User: How can a nanobody grip a surface where greasy tryptophan, methionine and valine side chains lie among charged groups and exposed backbone? The target is a DUF5655 domain-containing protein from Bacteroidota.

Target: MRTYHPRLSEAKTWDYIEKRYIANWQDVHERLVELIRHIKSSDYKDRLYGSTSMDKLVISIYNPIDYDKEVLHITFDTWTRKWNFKYFAMPFQKPQFVRTYDEEQGIEKFDNFIKMLKWQKITSL

Starting nanobody: QVQLQESGGGLVQPGGSLRLSCAASGTGASFYSAGWYRQAPGKERELVASIGSRGRTLYAESVEGRFTISRDNVKNTLYLQMNSLKPEDTAMYYCRDFRQPSWGQGTQVTVSS

Predicted complex (target, then binder):
Amino acid sequence: MRTYHPRLSEAKTWDYIEKRYIANWQDVHERLVELIRHIKSSDYKDRLYGSTSMDKLVISIYNPIDYDKEVLHITFDTWTRKWNFKYFAMPFQKPQFVRTYDEEQGIEKFDNFIKMLKWQKITSL
Amino acid sequence: QVQLQESGGGLVQPGGSLRLSCAASGTGASFYSAGWYRQAPGKERELVASIGSRGRTLYAESVEGRFTISRDNVKNTLYLQMNSLKPEDTAMYYCRDFRQPSWGQGTQVTVSS
């Protein structure tokens, strides 16, 4: 694509994201709501920035979210009841890490994934 | 087992309109919370429209204002009205109920001058 396209996306508050999932997805994405509440109730709320694309949760350590930089995409497959985490380290490339987890592992695996990315140590840019 | 059959695709000029249909059949067939996906050559399948169990709709930014999803649970049919079509809407279109496995065969939409 060669037309000008802003590579920045406004981060939403975690309250906004929760309300949007409840309003649009409450019947099928209860696990994503639980994850969002986990983020809201933890130190993550001050270091992680979120946005959505349909049912995909987009998470970044940059505000505004910068698609020229690393980003984490989280989806939940409502039939298989499995999580899919995709980490993109570089723009326009295949994801560097792709992981699928069982339904009940979501919060634990999220914490482990953030630790693996070293996103818990983002106090200096 | 639930089977899905998409129809209504075709070749249209930019600015044209198409109405896609998705018929669900088989034991337990219904649309609870459902959506339309599309896949262009070389790209990932993407969700472009969804309708929740209570009828709330949501659209990808690229199609909002142009596409309208609806359903008829008496006929077990999901619809996508596509207006103001653009070349970038060219793709194979698939429907899915979010609680059912399976993709249908899809229906091709081609928008070219």
């Amino acid at each position: 694509m060669r037309t000008y396209h802003p590579r920045l996306s406004e981060a939403k508050t975690w309250d906004y994201i929760e309300k949007r999932y409840i309003a649009n997805w409450q019947d099928v994405h209860e696990r994503l709501v639980e994850l969002i509440r986990h983020i809201k109730s933890s130190d993550y709320k001050d270091r992680l920035y979120g946005s959505t694309s349909m049912d995909k949760l987009v998470i970044s350590i940059y505000n505004p979210i910068d698609y020229d930089k690393e980003v984490l995409h989280i989806t939940f497959d409502t039939w298989t009841r499995k999580w899919n985490f995709k980490y993109f380290a570089m723009p326009f490339q295949k994801p560097q890490f792709v992981r699928t987890y069982d339904e009940e592992q979501g919060i634990e695996k999220f914490d482990n994934f953030i630790k693996m990315l070293k996103w818990q140590k983002i106090t200096s840019l | 087992q639930v089977q899905l059959q998409e129809s209504g695709g075709g070749l249209v000029q930019p600015g044209g309109s198409l109405r896609l249909s998705c018929a669900a059949s088989g034991t337990g067939a219904s649309f609870y919370s459902a959506g339309w996906y599309r896949q262009a050559p070389g790209k990932e399948r993407e969700l472009v429209a969804s309708i929740g169990s209570r009828g709330r709709t949501l659209y990808a930014e690229s199609v909002e204002g142009r596409f309208t999803i609806s359903r008829d649970n008496v006929k077990n049919t999901l619809y996508l009205q596509m207006n103001s079509l653009k070349p970038e809407d060219t793709a194979m279109y698939y429907c899915r109920d979010f609680r059912q496995p399976s993709w249908g065969q899809g229906t091709q939409v081609t928008v070219s001058s």

Advisor: It has to cover nonpolar surface while giving polar groups partners to replace the water they lose. All structures and binding effects here are computed predictions, not measurements. Numbering runs sequentially along each chain, without an antibody scheme. Each candidate changes the baseline, the best binder so far.

User: What would you expect serine 33 to glycine in CDR1, with leucine 58 to glycine in CDR2, to do to binding?

Advisor: Probably weaken it greatly. In the baseline, Leu58 rests against target Asn24, Trp25 and Met54, while Ser33 grazes target Val28. The candidate has no reliable modelled pose, so lost packing and floppier loops are only possible causes.

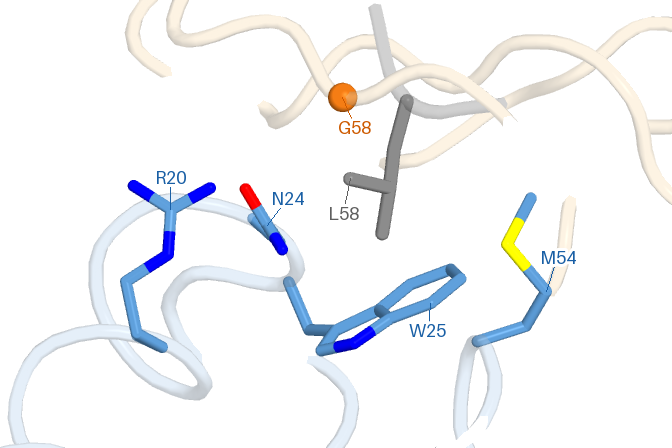
Leucine 58 to glycine, with the old side chain gray, the new orange, and target Arg20, Asn24, Trp25 and Met54 blue. In every panel, a dashed line is a polar contact in that particular model; the description keeps to bonds found in a majority of the models.

User: Choose a label for arginine 56 to methionine with leucine 58 to glycine, both in CDR2: beneficial, detrimental or neutral.

Advisor: Detrimental, by a large predicted margin. The changes remove Arg56, which hydrogen-bonds to the backbone of target Ala23, along with the leucine's packing surface. No convincing complex emerges, and their costs cannot be separated.

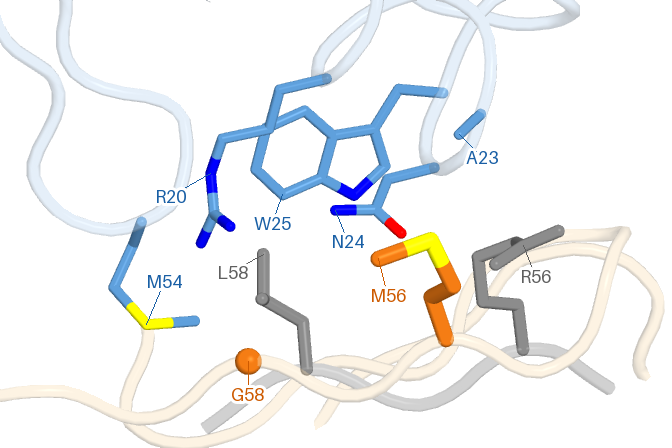
Leucine 58 to glycine and arginine 56 to methionine, near target Arg20, Ala23, Asn24, Trp25 and Met54.

User: What do glycine 52 to asparagine and tyrosine 59 to glutamate, in CDR2, do to the strength of the complex?

Advisor: They strengthen it greatly in the prediction, making this the baseline. Gly52 has no lasting contact, whereas Asn52 hydrogen-bonds to the backbone of target Ala23, and binder Arg56 gains a bond to target Asn24. Position 59 only brushes target Met54 either way. An amide suits exposed backbone, though the glutamate may also contribute.

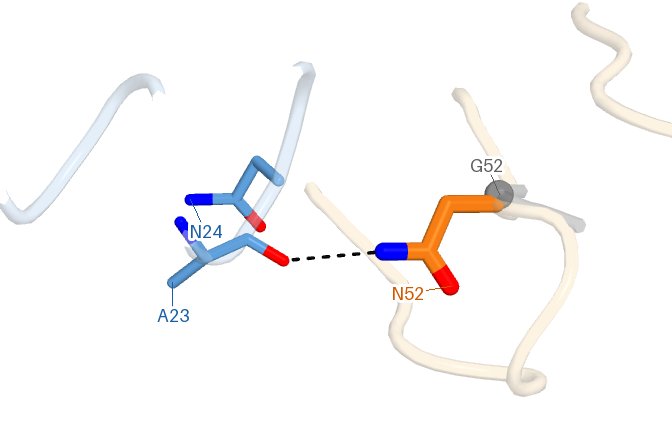
Glycine 52 to asparagine, beside target Ala23 and Asn24.

User: Will asparagine 52 to tyrosine and serine 53 to glutamate let the binder engage more strongly?

Advisor: No, far less strongly, the prediction says. The baseline uses Asn52 to bond with target Ala23 and Ser53 with target Asp27. The candidate cannot be placed reliably; tyrosine may crowd the backbone, and glutamate may repel the aspartate.

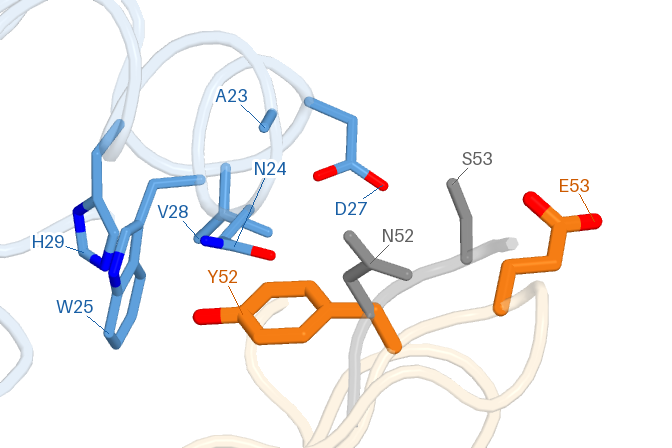
Asparagine 52 to tyrosine and serine 53 to glutamate, near target Ala23, Asn24, Trp25 and Asp27.

User: How would you expect serine 33 to tyrosine and serine 53 to asparagine to affect binding?

Advisor: They probably weaken it. Tyr33 gains a hydrogen bond to target Asp27 and lies against it and Val28. But Asn53 drops the serine's bond to that aspartate, and binder Tyr32 and Arg56 lose packing against target Asp27 and Asn24, respectively. The gains apparently fail to cover the losses.

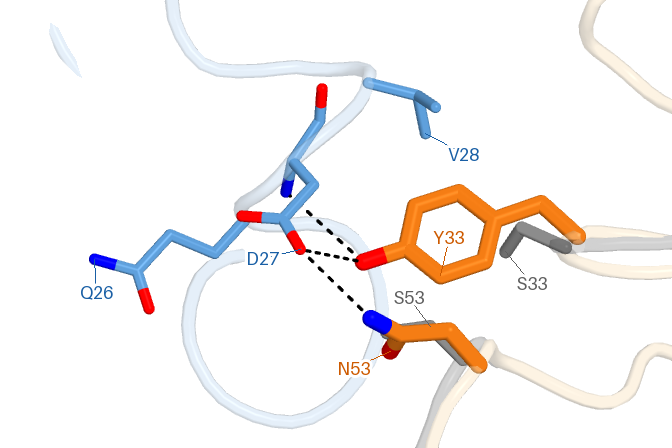
Serine 33 to tyrosine and serine 53 to asparagine, beside target Gln26, Asp27 and Val28.

User: Is serine 53 to leucine with arginine 54 to proline beneficial, detrimental or neutral?

Advisor: Strongly detrimental, as modelled. CDR2 loses the hydrogen bonds from Ser53 to target Asp27 and from Arg54 to the backbone of target Ala23. Binder Tyr32 and Arg56 again lose packing. Neither new side chain can hydrogen-bond, and proline may also distort the loop.

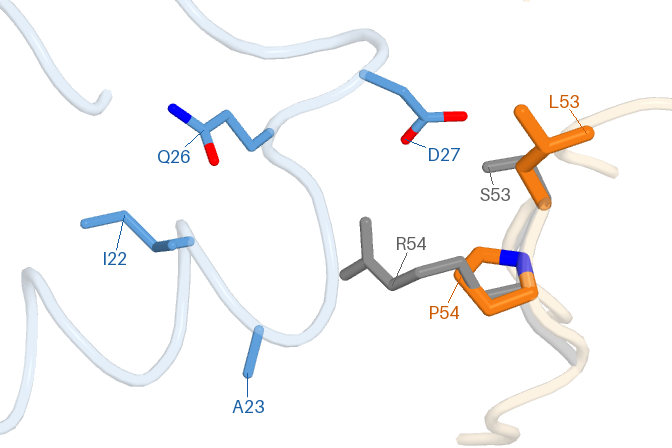
Arginine 54 to proline and serine 53 to leucine, near target Ile22, Ala23, Gln26 and Asp27.

User: What do serine 50 to tyrosine in CDR2 and arginine 99 to lysine in CDR3 do to the complex?

Advisor: They are predicted to strengthen it, and both join the baseline. Tyr50 keeps the serine's contact with target Trp25 and reaches Asp27 with a hydrogen bond. Lys99 stays against target Val28 but gives up the arginine's bond to the Asp27 backbone. Elsewhere, binder Asn52 gains a bond to the backbone of target Asn24, while binder Arg96 bonds to target Thr78 and meets Trp79. A ring tipped with a hydroxyl plausibly suits this mixed surface, though neither change is tested alone.

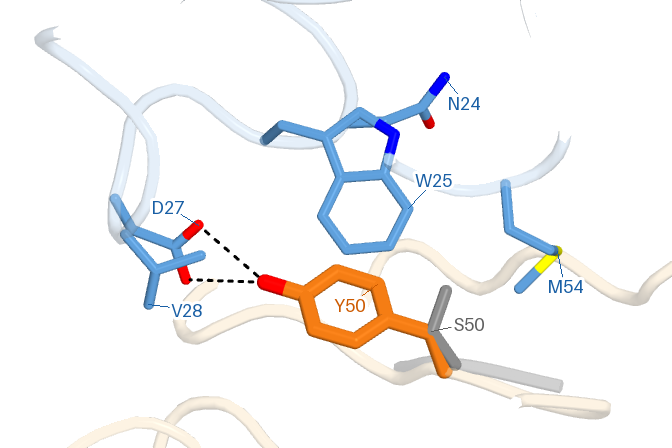
Serine 50 to tyrosine, among target Asn24, Trp25, Asp27, Val28 and Met54.

User: Will tyrosine 50 to serine, with glutamine 100 to serine in CDR3, give a stronger grip?

Advisor: No, a weaker one is expected. Ser50 only skims target Trp25 and Met54 and lacks the bond to Asp27, while position 100 loses its faint touch on target Trp79. Backbone bonds also disappear, from binder Ser53 to target Asp27 and from binder Asp97 and Phe98 to target Trp79. This supports a role for Tyr50 without isolating it.

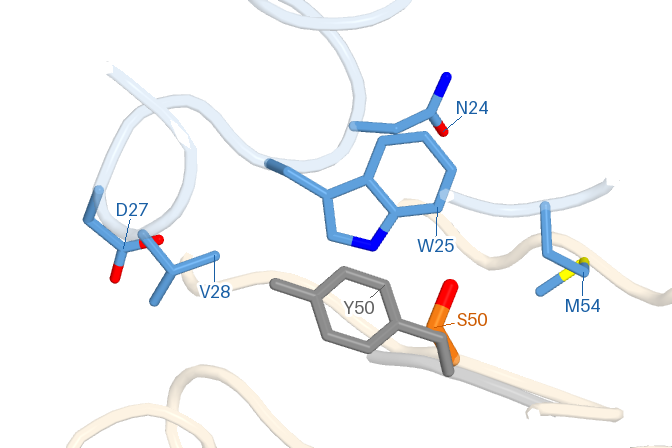
Tyrosine 50 to serine, among target Asn24, Trp25, Asp27, Val28 and Met54.

User: What would you expect arginine 56 to phenylalanine and leucine 58 to aspartate to do to binding?

Advisor: Probably weaken it sharply. Arg56 lies against target Ala23 and Asn24 and bonds to the latter; Phe56 hardly reaches either. Asp58 forms a salt bridge with target Arg20 and keeps Met54, but leaves Asn24 and Trp25. The charge pair seems a poor trade for that packing.

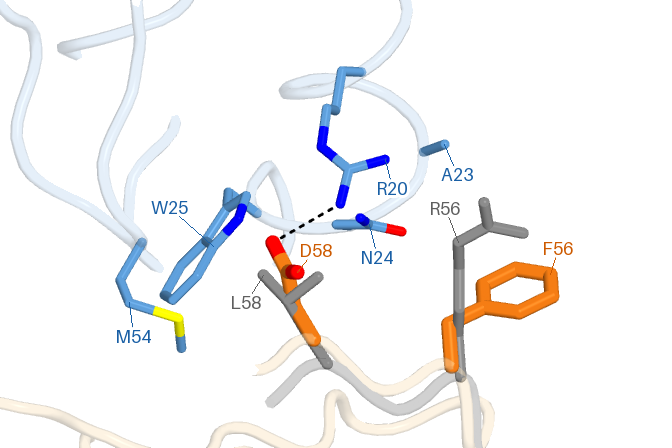
Leucine 58 to aspartate and arginine 56 to phenylalanine, near target Arg20, Ala23, Asn24, Trp25 and Met54.

User: Label lysine 99 to threonine with serine 102 to leucine, both in CDR3: beneficial, detrimental or neutral?

Advisor: Detrimental, with a large computed loss. Thr99 abandons the lysine's packing against target Val28 and merely grazes Trp79, which Leu102 no longer brushes. Binder Arg96 and Asp97 lose their bonds to target Thr78 and Trp79, and binder Phe98 leaves target Trp25, suggesting that the loop shifts.

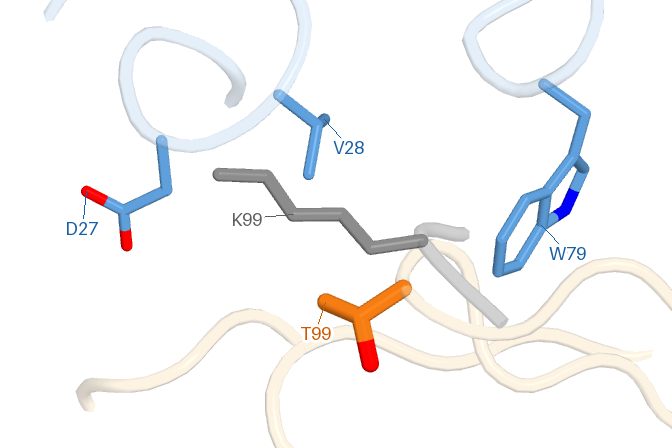
Lysine 99 to threonine, beside target Asp27, Val28 and Trp79.

User: What do arginine 56 to lysine and phenylalanine 98 to leucine do to the strength of the complex?

Advisor: They weaken it in the prediction. Lys56 keeps the bond to target Asn24 but not the arginine's packing. Leu98 retains target Val28 and a backbone bond to Thr78, yet loses Trp25 and the bond to Trp79. Binder Arg96 and Asp97 also lose hydrogen bonds. Preserving charge and greasiness appears insufficient when shape changes.

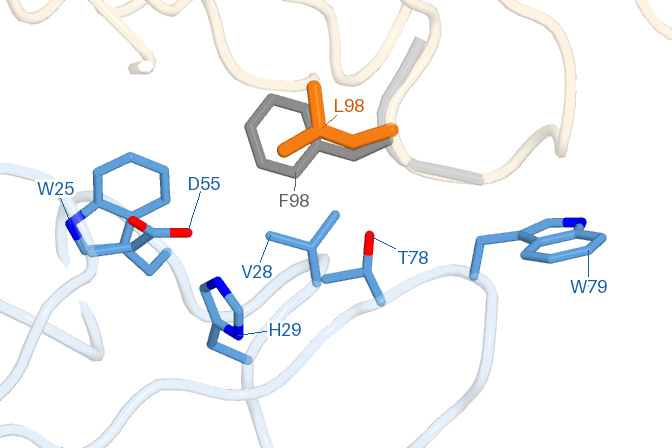
Phenylalanine 98 to leucine, among target Trp25, Val28, Thr78 and Trp79.

User: Will serine 53 to arginine and lysine 99 to arginine let the binder engage more strongly?

Advisor: No, less strongly, as modelled. Arg53 keeps a backbone bond to target Asp27 but loses the serine's side-chain bond and packing. Arg99 leaves target Val28 and only skims Asp27, while CDR3 loses bonds to target Thr78 and Trp79. Despite the nearby acid, neither arginine forms a salt bridge.

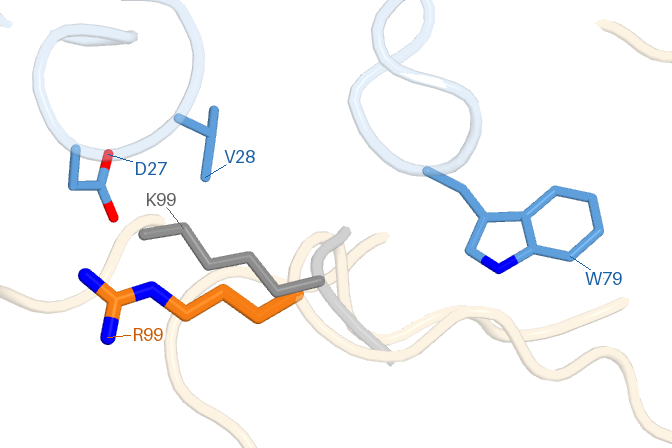
Lysine 99 to arginine, beside target Asp27, Val28 and Trp79.

User: How would you expect asparagine 52 to glutamate, with arginine 96 to lysine in CDR3, to affect binding?

Advisor: They probably weaken it severely. In the baseline, Asn52 bonds to the backbone of target Ala23 and Asn24, and Arg96 salt-bridges target Asp77 while engaging Thr78 and Trp79. No trustworthy pose shows what replaces this. Glutamate cannot donate to backbone carbonyls and lysine lacks arginine's broad, flat tip, so either could hurt.

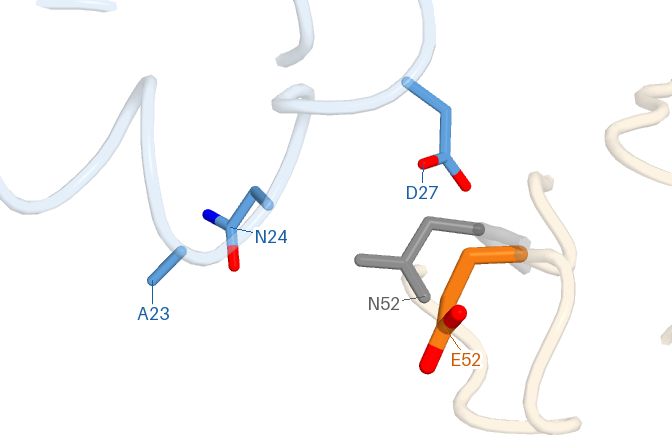
Asparagine 52 to glutamate, near target Ala23, Asn24 and Asp27.

User: Is leucine 58 to glutamine, with proline 101 to tyrosine in CDR3, beneficial, detrimental or neutral?

Advisor: Heavily detrimental, by prediction. Gln58 keeps target Trp25 and Met54 but loses Asn24. Tyr101 rests on target Trp79 as the proline does, yet binder Arg96, Asp97 and Phe98 lose bonds to target Thr78 or Trp79. Proline may brace the loop, and glutamine may be too polar for its patch.

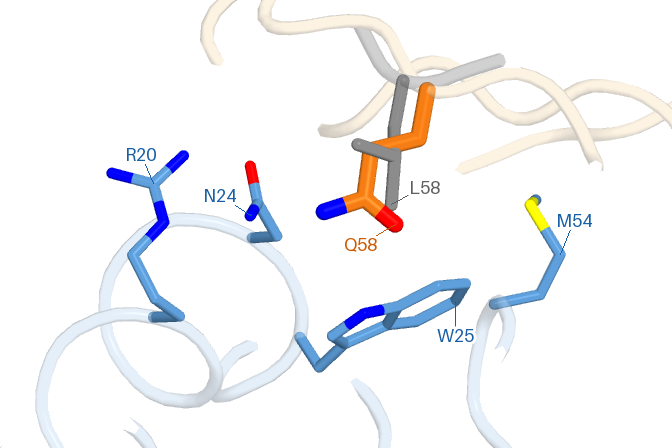
Leucine 58 to glutamine, near target Arg20, Asn24, Trp25 and Met54.

User: What do tyrosine 32 to valine in CDR1 and leucine 58 to valine do to the complex?

Advisor: They are predicted to strengthen it, and this candidate becomes the baseline. Val58 keeps the leucine's contacts with target Asn24, Trp25 and Met54. Val32 brushes target Asp27, whereas Tyr32 by now has no stable contact. Binder Ser53 loses its side-chain bond to target Asp27, and binder Phe98 leaves target Trp25, so the contacts do not explain the gain.

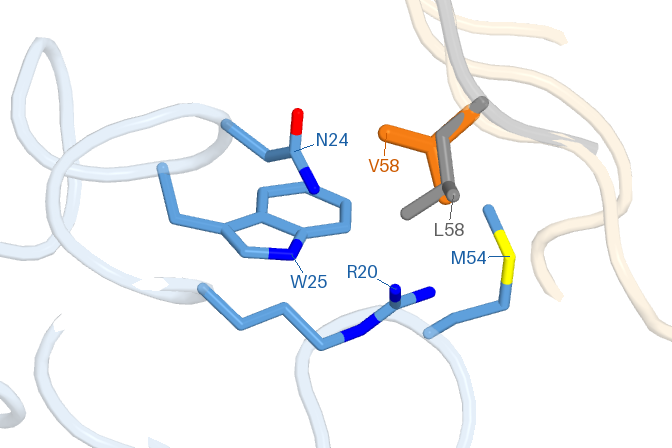
Leucine 58 to valine, near target Arg20, Asn24, Trp25 and Met54.

User: Will phenylalanine 98 to isoleucine and serine 102 to threonine make the binder hold more strongly?

Advisor: No, a much weaker hold is expected. Ile98 preserves contact with target Val28 and the backbone bond to Thr78, while position 102 loses its light touch on target Trp79. Binder Arg96, however, loses its hold on target Asp77, Thr78 and Trp79, although binder Arg56 gains packing against target Asn24. Branching near the backbone may reshape CDR3.

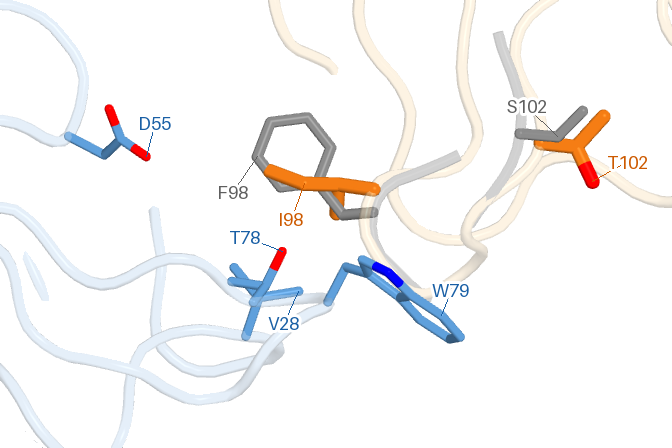
Phenylalanine 98 to isoleucine and serine 102 to threonine, near target Val28, Asp55, Thr78 and Trp79.

User: What would you expect glutamate 59 to valine and serine 102 to tyrosine to do to binding?

Advisor: Probably weaken it. Position 59 still just grazes target Met54, Tyr102 finds no steady partner, and binder Asp97 loses its backbone bond to target Trp79. That indirect loss may matter, since the changed residues' own contacts explain little.

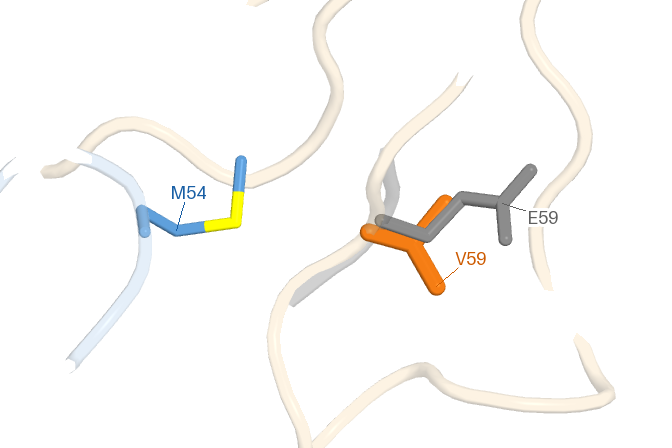
Glutamate 59 to valine, beside target Met54.

User: Choose a label for tyrosine 50 to lysine with glutamine 100 to methionine: beneficial, detrimental or neutral.

Advisor: Detrimental, with a large predicted drop. Lys50 lies along target Trp25 and Met54 but bonds to His29 instead of Asp27, and Met100 drifts from target Trp79. Binder Leu47 trades target Trp25 for Asp55. Binder Asn52 gains target Trp25 but loses its bond to Ala23, and binder Ser53 loses its backbone bond to target Asp27. CDR2 seems to settle less favorably.

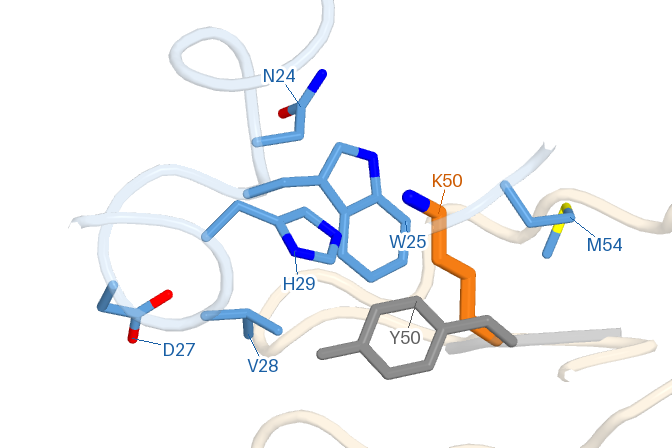
Tyrosine 50 to lysine, among target Trp25, Asp27, His29 and Met54.

User: Which design comes out best overall?

Advisor: The baseline carrying Val32, Tyr50, Asn52, Val58, Glu59 and Lys99. Its interface is confidently modelled, and it is predicted to bind far better than the starting nanobody.

Final sequence: QVQLQESGGGLVQPGGSLRLSCAASGTGASFVSAGWYRQAPGKERELVAYINSRGRTVEAESVEGRFTISRDNVKNTLYLQMNSLKPEDTAMYYCRDFKQPSWGQGTQVTVSS

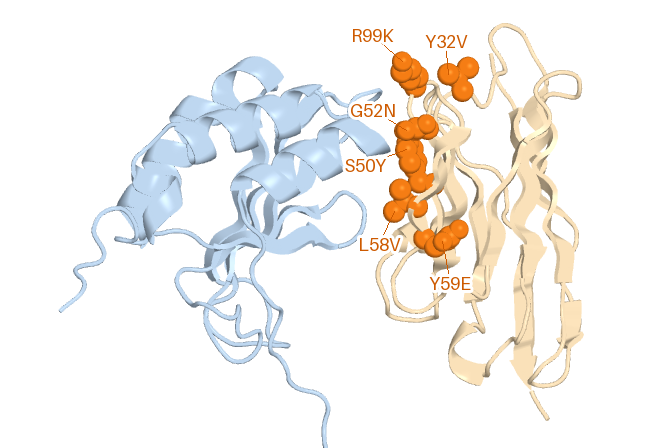
The whole final complex, with the target pale blue, the binder pale orange and side chains that differ from the start as orange spheres.

User: What does this target want from a binder?

Advisor: Changes come in pairs, so preferences at single positions are inferences. Around target Trp25 and Met54, the predictions favor nonpolar cover from binder Val58 and framework Leu47 and Ala60, with binder Tyr50 spanning target Trp25 and Asp27. They favor compact polar residues at binder positions 52 and 53: asparagine for the backbone of target Ala23 and Asn24, and serine beside target Asp27. Binder Arg54 and Arg56 add bonds to the target's helix backbone, and framework Glu44 pairs with target Lys86.

In CDR3, they favor Arg96 against target Asp77, Thr78 and Trp79, Phe98 and Lys99 against target Val28, and Pro101 against target Trp79, with the loop's backbone bonds intact. They disfavor glycine or polar residues at binder position 58, larger replacements for Asn52, Ser53 or Ser102, and changes that win a local contact while dislodging their neighbors.